The surface this nanobody covers on 30S ribosomal protein S2 consists of short strands and neighbouring loops, mixing exposed backbone with hydrophobic and charged side chains.

Target sequence: MEAKFNRGDIVRILSNEVQPQYVGKIGRISKVYPSYSEKLGNSFVYRVNVGGKLLQGVACERDIELTNK

Starting nanobody sequence: DVQLVESGGGLVNPGGSLRLSCAASGRTISTYSVGWFRQAPGKEREFVVAIYGDVIALDAVSLEGRFTISRDNAKNTVYLQINSLRPEDTAVYYCASPRGRYSTVYVDVDEMAYWGQGTLVTVSS

The predicted pose of the binder on its target:
Amino acid sequence: MEAKFNRGDIVRILSNEVQPQYVGKIGRISKVYPSYSEKLGNSFVYRVNVGGKLLQGVACERDIELTNK
Amino acid sequence: DVQLVESGGGLVNPGGSLRLSCAASGRTISTYSVGWFRQAPGKEREFVVAIYGDVIALDAVSLEGRFTISRDNAKNTVYLQINSLRPEDTAVYYCASPRGRYSTVYVDVDEMAYWGQGTLVTVSS
């Protein structure tokens, strides 16, 4: 199973309950972790860096989208 | 105040199994991210696995399914089942939780506010 996003990818933040001030901002994937949920099965979660600062916790696939900016 | 207490460590032969426990008080563990970390001699403390809700995150060296996290809400306890133990699994194992009860899994040492005292797992070489 392959991750949808990879380290170094540039993404837009679509949602973030912990730090909603980052919604709409552009970040970079800093690390990818394998993930599992009984409801959703195998997946991946991500650490995201915005402007040199790691966002708290991990982002799920639905929280981000790939961008070139 | 929040306290986390690990237990279940010990000396085991290669190929063996252990179940570690992290008993929590001062917080309802089902509403917080809880993670297992380990520190081998001479090494930095590293992430192993964490759970928030029904979501589990594992380290990239997540050990090919050998490590399984689970939670017993009635006992306010998180478990780490370690199977097929290898000498390189020898370490002090810690459970930890962040300060806030936010809707995500926390995976970094620097994000943790509460740590247990640790339980030693030794796998003979």

Numbering is sequential along each chain, not by an antibody scheme. Every structure, and every gain, loss or tie in binding, is computed rather than measured.

At the start, the binder's CDR2 loop lies along the target strand around Pro34 to Tyr36, while CDR3 reaches target Val18, Arg47 and Gln56 to Val58. Each variant is compared with the parent sequence, meaning the best design so far.

## Asp59 to Trp, Glu111 to Gln

Swapped into the parent sequence, Asp59 to Trp and Glu111 to Gln greatly impair predicted binding. Binder Asp59 in CDR2 loses its salt bridge to target Lys31. Glu111 in CDR3 loses its salt bridge to target Arg47 and its hydrogen bond to the Gly57 backbone. Both neutral replacements only graze the target, and either could be responsible.

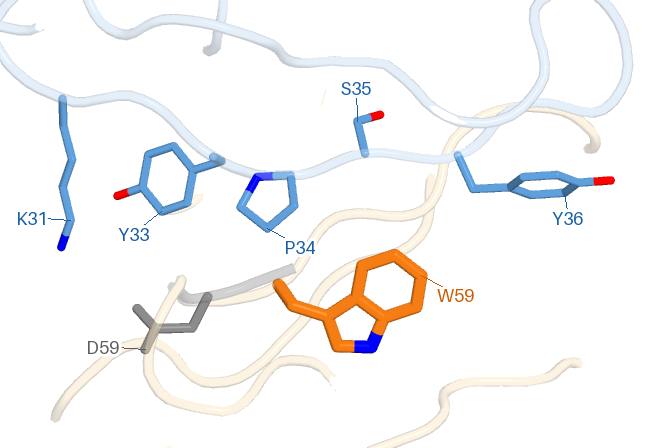
Asp59 to Trp near target Lys31, Tyr33 and Pro34, with the old side chain gray, the new one orange and target residues blue. These views use one predicted model apiece and draw its polar contacts as dashes; some don't hold up in repeat predictions, and the text doesn't count them.

## Thr104 to Ser, Asp108 to Glu

The variant with Thr104 to Ser and Asp108 to Glu is expected to bind far less tightly than its parent. In CDR3, Ser104 keeps the hydrogen bond to the target's Val58 backbone but, lacking threonine's methyl group, loses contact with Val18. Glu108 still pairs with target Arg47. Lost packing or a poor fit of the longer acid could explain the drop.

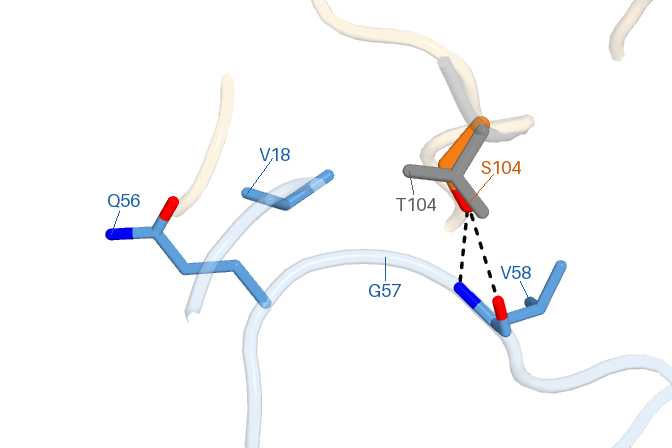
Thr104 to Ser near target Val18, Gly57 and Val58.

## Asp59 to Ile

Asp59 to Ile sharply weakens predicted binding. The binder trades its salt bridge to target Lys31 for hydrophobic contact with Tyr33. The exchange is unfavorable in this parent, though it does not establish that the charge itself is required.

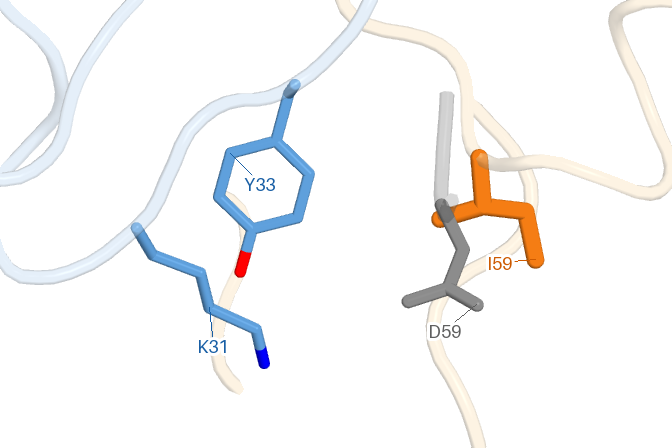
Asp59 to Ile near target Lys31 and Tyr33.

## Asp59 to Gln, Val107 to Arg

Relative to the parent sequence, Asp59 to Gln with Val107 to Arg greatly weakens the modelled association. The variant has no reliable bound arrangement, so its contacts are unknown. In the parent, binder Val107 nestles among target Tyr33, Arg47 and Val58. An arginine there might crowd the site and repel Arg47, but the Lys31 partner is also removed.

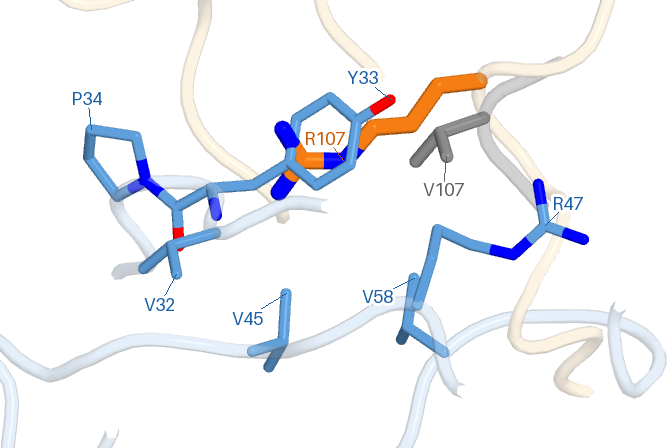
Val107 to Arg, laid onto the parent's pose, near target Tyr33, Arg47 and Val58.

## Tyr102 to Arg

With Tyr102 to Arg, the predicted grip is about as tight as before. Both side chains at this CDR3 position rest against target Val18, suggesting that arginine's hydrocarbon stem can stand in for the ring. The parent sequence stays unchanged.

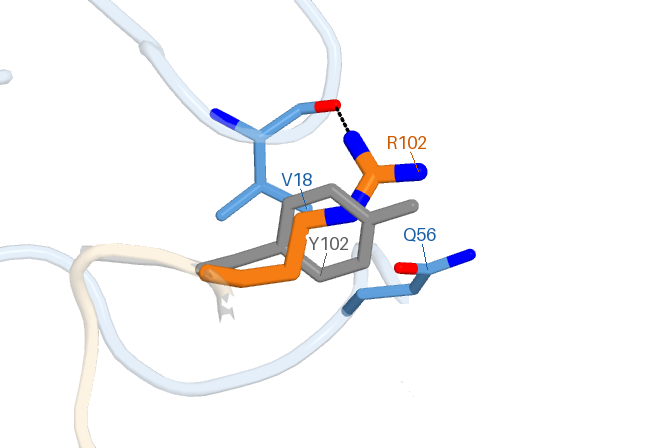
Tyr102 to Arg near target Val18 and Gln56.

## Ala57 to Tyr

Ala57 to Tyr is predicted to bind worse than the parent sequence. Where the CDR2 alanine hardly reaches the target, tyrosine presses against Ser35 and Val45. However, neighbouring binder Ile56 loses a backbone hydrogen bond to target Ser35. The ring may be too bulky for the loop to sit comfortably.

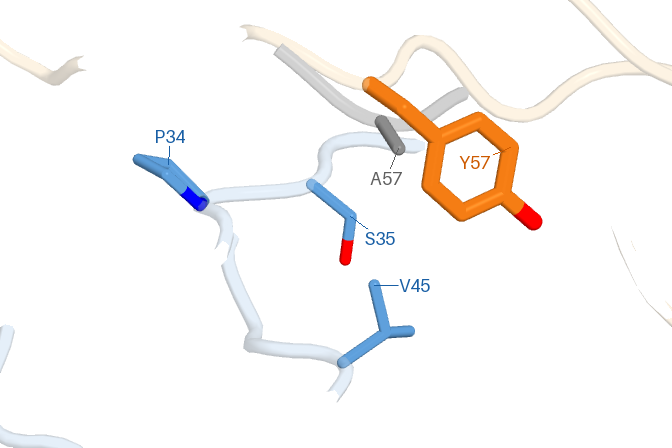
Ala57 to Tyr near target Pro34, Ser35 and Val45.

## Val55 to Leu

Placed in the parent sequence, Val55 to Leu boosts predicted binding. This CDR2 valine only skims target Ser35 to Ser37, whereas the longer leucine reaches Val45, plausibly burying more hydrophobic surface. Binder Thr104 also gains contact with target Gly57. Leu55 is carried forward.

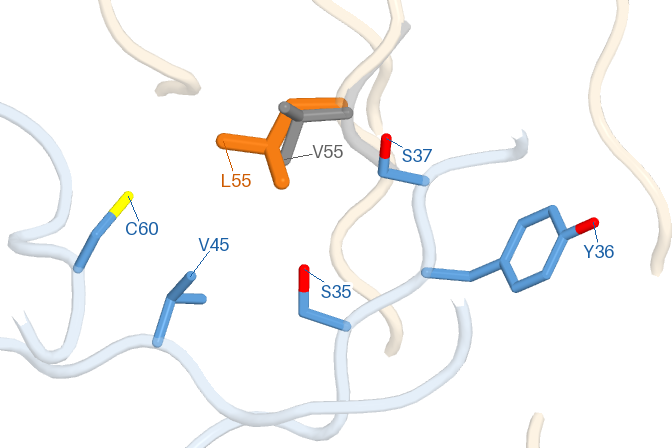
Val55 to Leu near target Ser35, Tyr36, Ser37 and Val45.

## Leu58 to Phe

Taken alone, Leu58 to Phe is predicted to bind the target more tightly than the parent sequence. This CDR2 position keeps its backbone hydrogen bond to target Pro34, and the phenylalanine now lies against Pro34, Ser35 and Tyr36. A flat ring suits proline and aromatic neighbours, and apparently outweighs the loss of binder Ile56's hydrogen bond to Ser35. Phe58 joins the parent sequence.

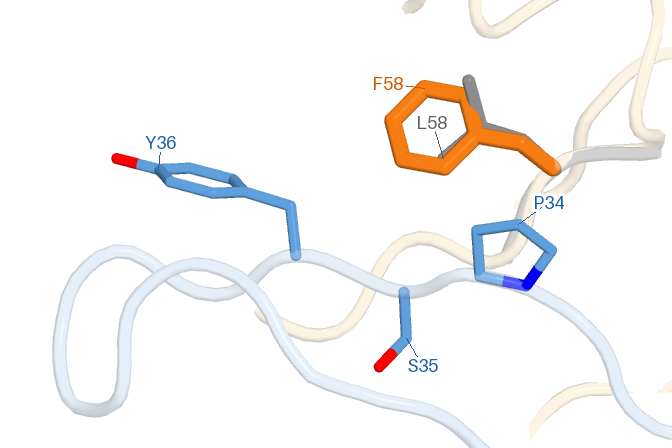
Leu58 to Phe near target Pro34, Ser35 and Tyr36.

## Asp54 to Met

Asp54 to Met weakens predicted binding. Both residues sit at the fringe of CDR2's contact with target Tyr36 to Glu38, so the contacts explain little. Aspartate also brushes target Lys39, and a weak electrostatic attraction may be lost.

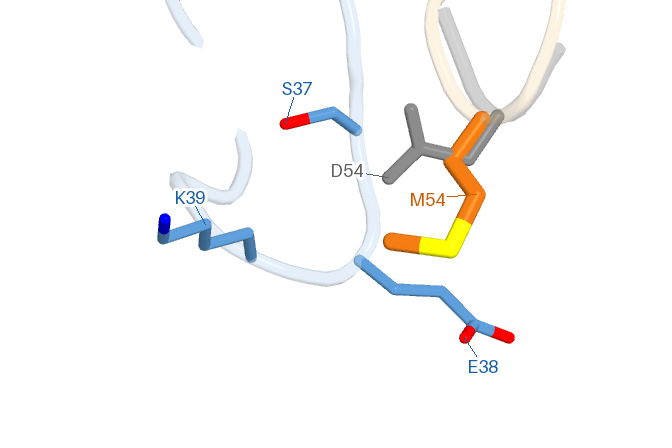
Asp54 to Met near target Ser37, Glu38 and Lys39.

## Asp54 to Ile, Glu111 to Tyr

Relative to the parent sequence, Asp54 to Ile with Glu111 to Tyr greatly weakens the computed association. Binder Ile54 meets target Ser37, while Tyr111 touches target Gln56 and hydrogen-bonds to the Leu54 backbone. These gains apparently cannot replace Glu111's bonds to target Arg47 and Gly57 and binder Leu55's contact with Val45, all of which disappear.

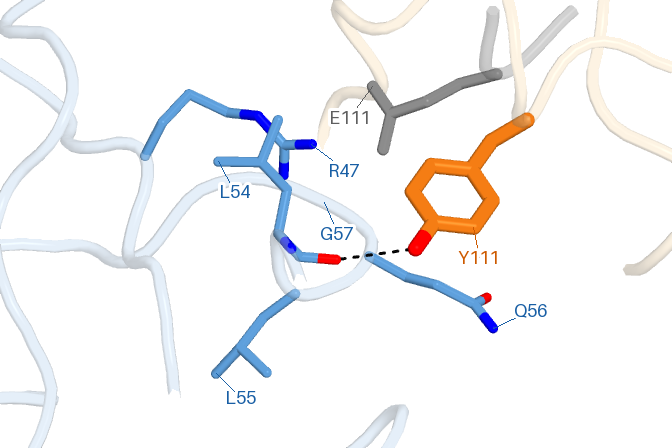
Glu111 to Tyr near target Arg47, Leu54, Gln56 and Gly57.

## Leu55 to Trp

With Leu55 to Trp, the predicted grip is much looser than before. The binder's tryptophan leaves target Val45 and settles against Ser37 and Leu40. The indole is probably too large for the space leucine occupies, and restoring binder Ile56's hydrogen bond to target Ser35 does not compensate.

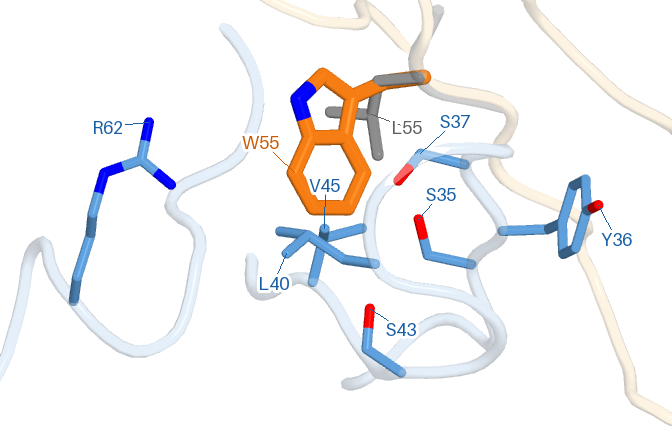
Leu55 to Trp near target Ser37, Leu40 and Val45.

## Ala57 to Val, Tyr102 to Gly

Ala57 to Val with Tyr102 to Gly is predicted to bind better than the parent sequence. Binder Val57 fits against target Tyr33 and Val45, with far less bulk than the tyrosine tried there. Gly102 gives up the contact with target Val18, and binder Ser103 loses its hydrogen bond to Glu17. The valine's packing is a plausible source of the gain, but neither substitution is tested alone. Both are carried forward.

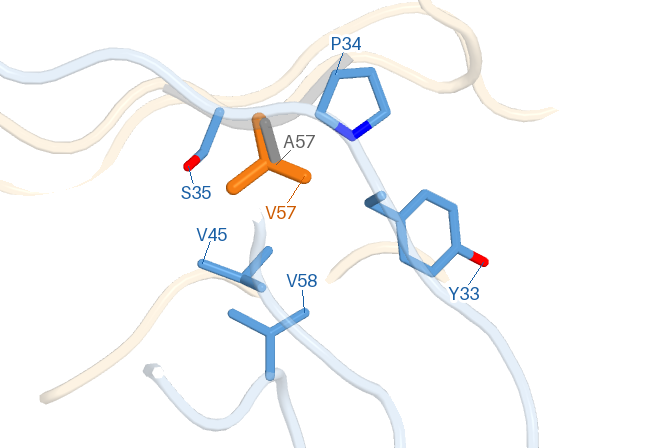
Ala57 to Val near target Tyr33, Pro34 and Val45.

## Phe58 to Asp

Introduced into the parent sequence, Phe58 to Asp impairs predicted binding. The backbone hydrogen bond to target Pro34 survives, but binder Leu55 loses contact with target Val45, and framework Val61 with Pro34. A small charged group seems to support the surrounding hydrophobic packing less well than the ring.

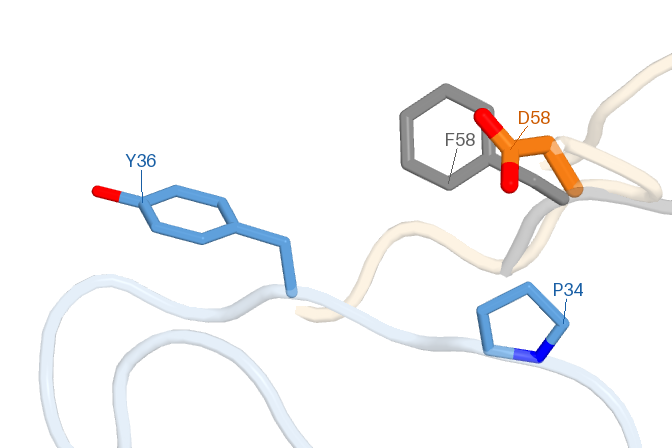
Phe58 to Asp near target Pro34 and Tyr36.

## Asp54 to Ile, Val107 to Phe

The variant with Asp54 to Ile and Val107 to Phe is expected to bind far less tightly than its parent. Binder Phe107 keeps valine's partners and adds target Gly57, but nearby Val105 loses its backbone hydrogen bond to target Val58, and Tyr106 its contact with Gln56. The ring may wedge CDR3 away. Ile54 could also contribute: it again meets target Ser37, and binder Leu55 again leaves Val45.

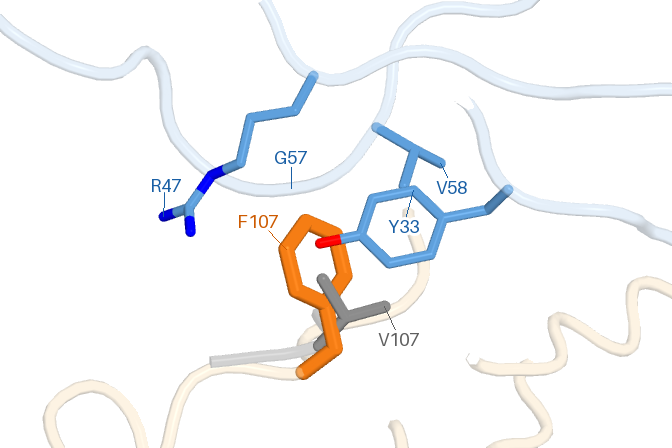
Val107 to Phe near target Tyr33, Arg47, Gly57 and Val58.

## Phe58 to Tyr, Val107 to Glu

Phe58 to Tyr with Val107 to Glu weakens predicted binding. Binder Tyr58 keeps the backbone bond to target Pro34. Glu107 hydrogen-bonds to target Tyr33 and pairs with Arg47, but no longer touches Val58. Meanwhile binder Asp108 loses its salt bridge to Arg47, and Asp59 its bridge to Lys31. The new acid may simply displace an existing partner, though the tyrosine's share is unknown.

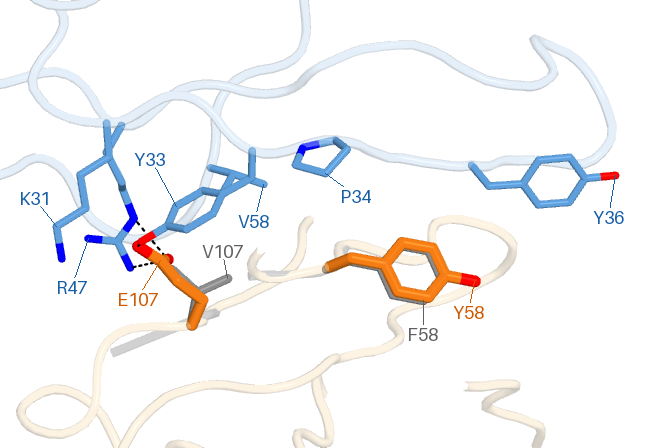
Val107 to Glu and Phe58 to Tyr near target Lys31, Tyr33, Pro34 and Arg47.

## Leu55 to Val, Ser103 to Gly

Relative to the parent sequence, Leu55 to Val with Ser103 to Gly leaves the modelled association about the same. The smaller residues withdraw from target Val45 and Glu17, respectively. Elsewhere, binder Ile56 and Tyr106 gain hydrogen bonds to target Ser35 and Gln56, and Thr104 regains Val18. These gains may offset the losses, so leucine's advantage appears to depend on context. The parent is retained.

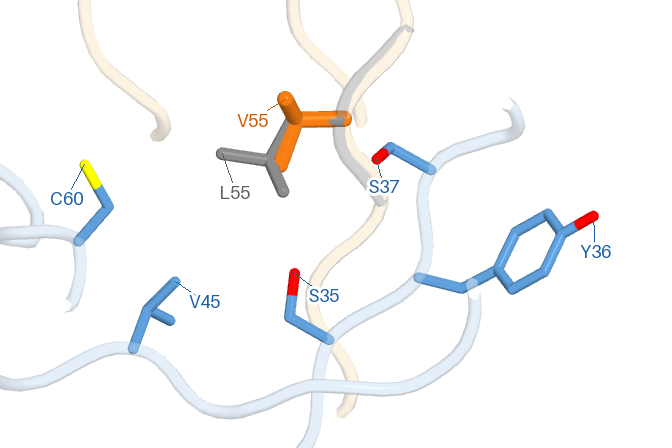
Leu55 to Val near target Ser35, Ser37 and Val45.

## Asp59 to Val

With Asp59 to Val, the predicted grip is essentially no tighter or looser than before. The salt bridge to target Lys31 disappears, and the binder's valine only grazes Tyr33 and Pro34. The bridge therefore seems dispensable in this parent. The contacts do not explain why isoleucine fares so much worse, although it is larger and enters an earlier parent. Asp59 stays.

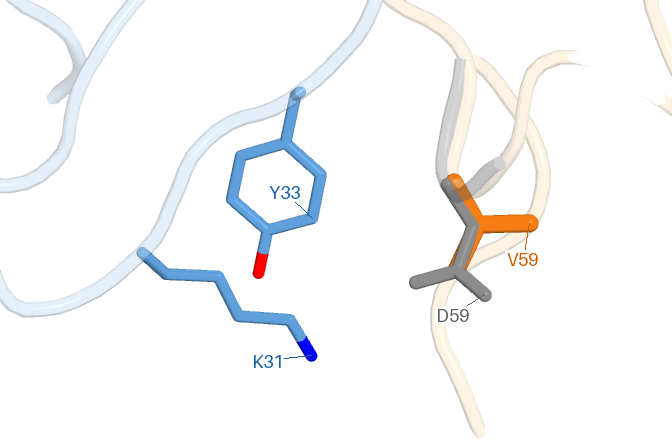
Asp59 to Val near target Lys31 and Tyr33.

## What the predictions favor

The best design carries Val55 to Leu, Ala57 to Val, Leu58 to Phe and Tyr102 to Gly. It has a confidently modelled interface and is predicted to bind far better than the starting nanobody.

Final sequence: DVQLVESGGGLVNPGGSLRLSCAASGRTISTYSVGWFRQAPGKEREFVVAIYGDLIVFDAVSLEGRFTISRDNAKNTVYLQINSLRPEDTAVYYCASPRGRGSTVYVDVDEMAYWGQGTLVTVSS

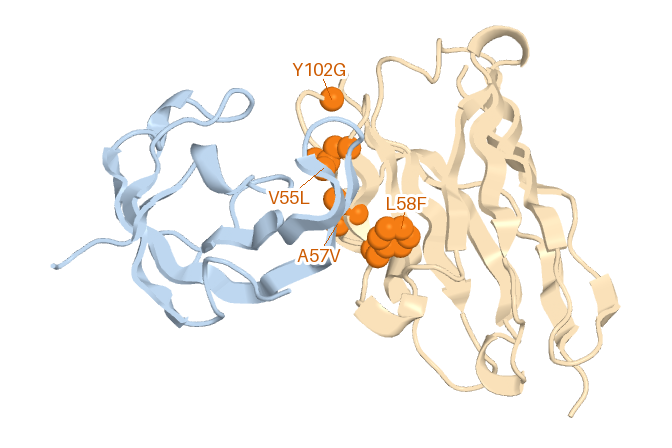
The whole final complex, with the target pale blue, the binder pale orange and the side chains that differ from the start as orange spheres.

The predictions favor a binder that keeps backbone hydrogen bonds from positions 56, 58 and 105 to target Tyr36, Pro34 and Val58, and surrounds them with hydrophobic side chains of suitable size. In CDR2, that means leucine at 55 and valine at 57 against target Val45, with phenylalanine at 58 beside Pro34.

In CDR3, they favor keeping Thr104, a compact Val107 among target Tyr33, Arg47 and Val58, and Asp108 and Glu111 paired with Arg47, although this evidence comes from double substitutions. Binder position 102 is tolerant, and Asp59 can give way to valine in the final background.

The predictions argue against large rings at binder positions 55 and 57, aspartate at 58, hydrophobic replacements for Asp54 and, less certainly, bulk or charge at 107. On this surface, an added contact is often a poor bargain when it displaces those around it.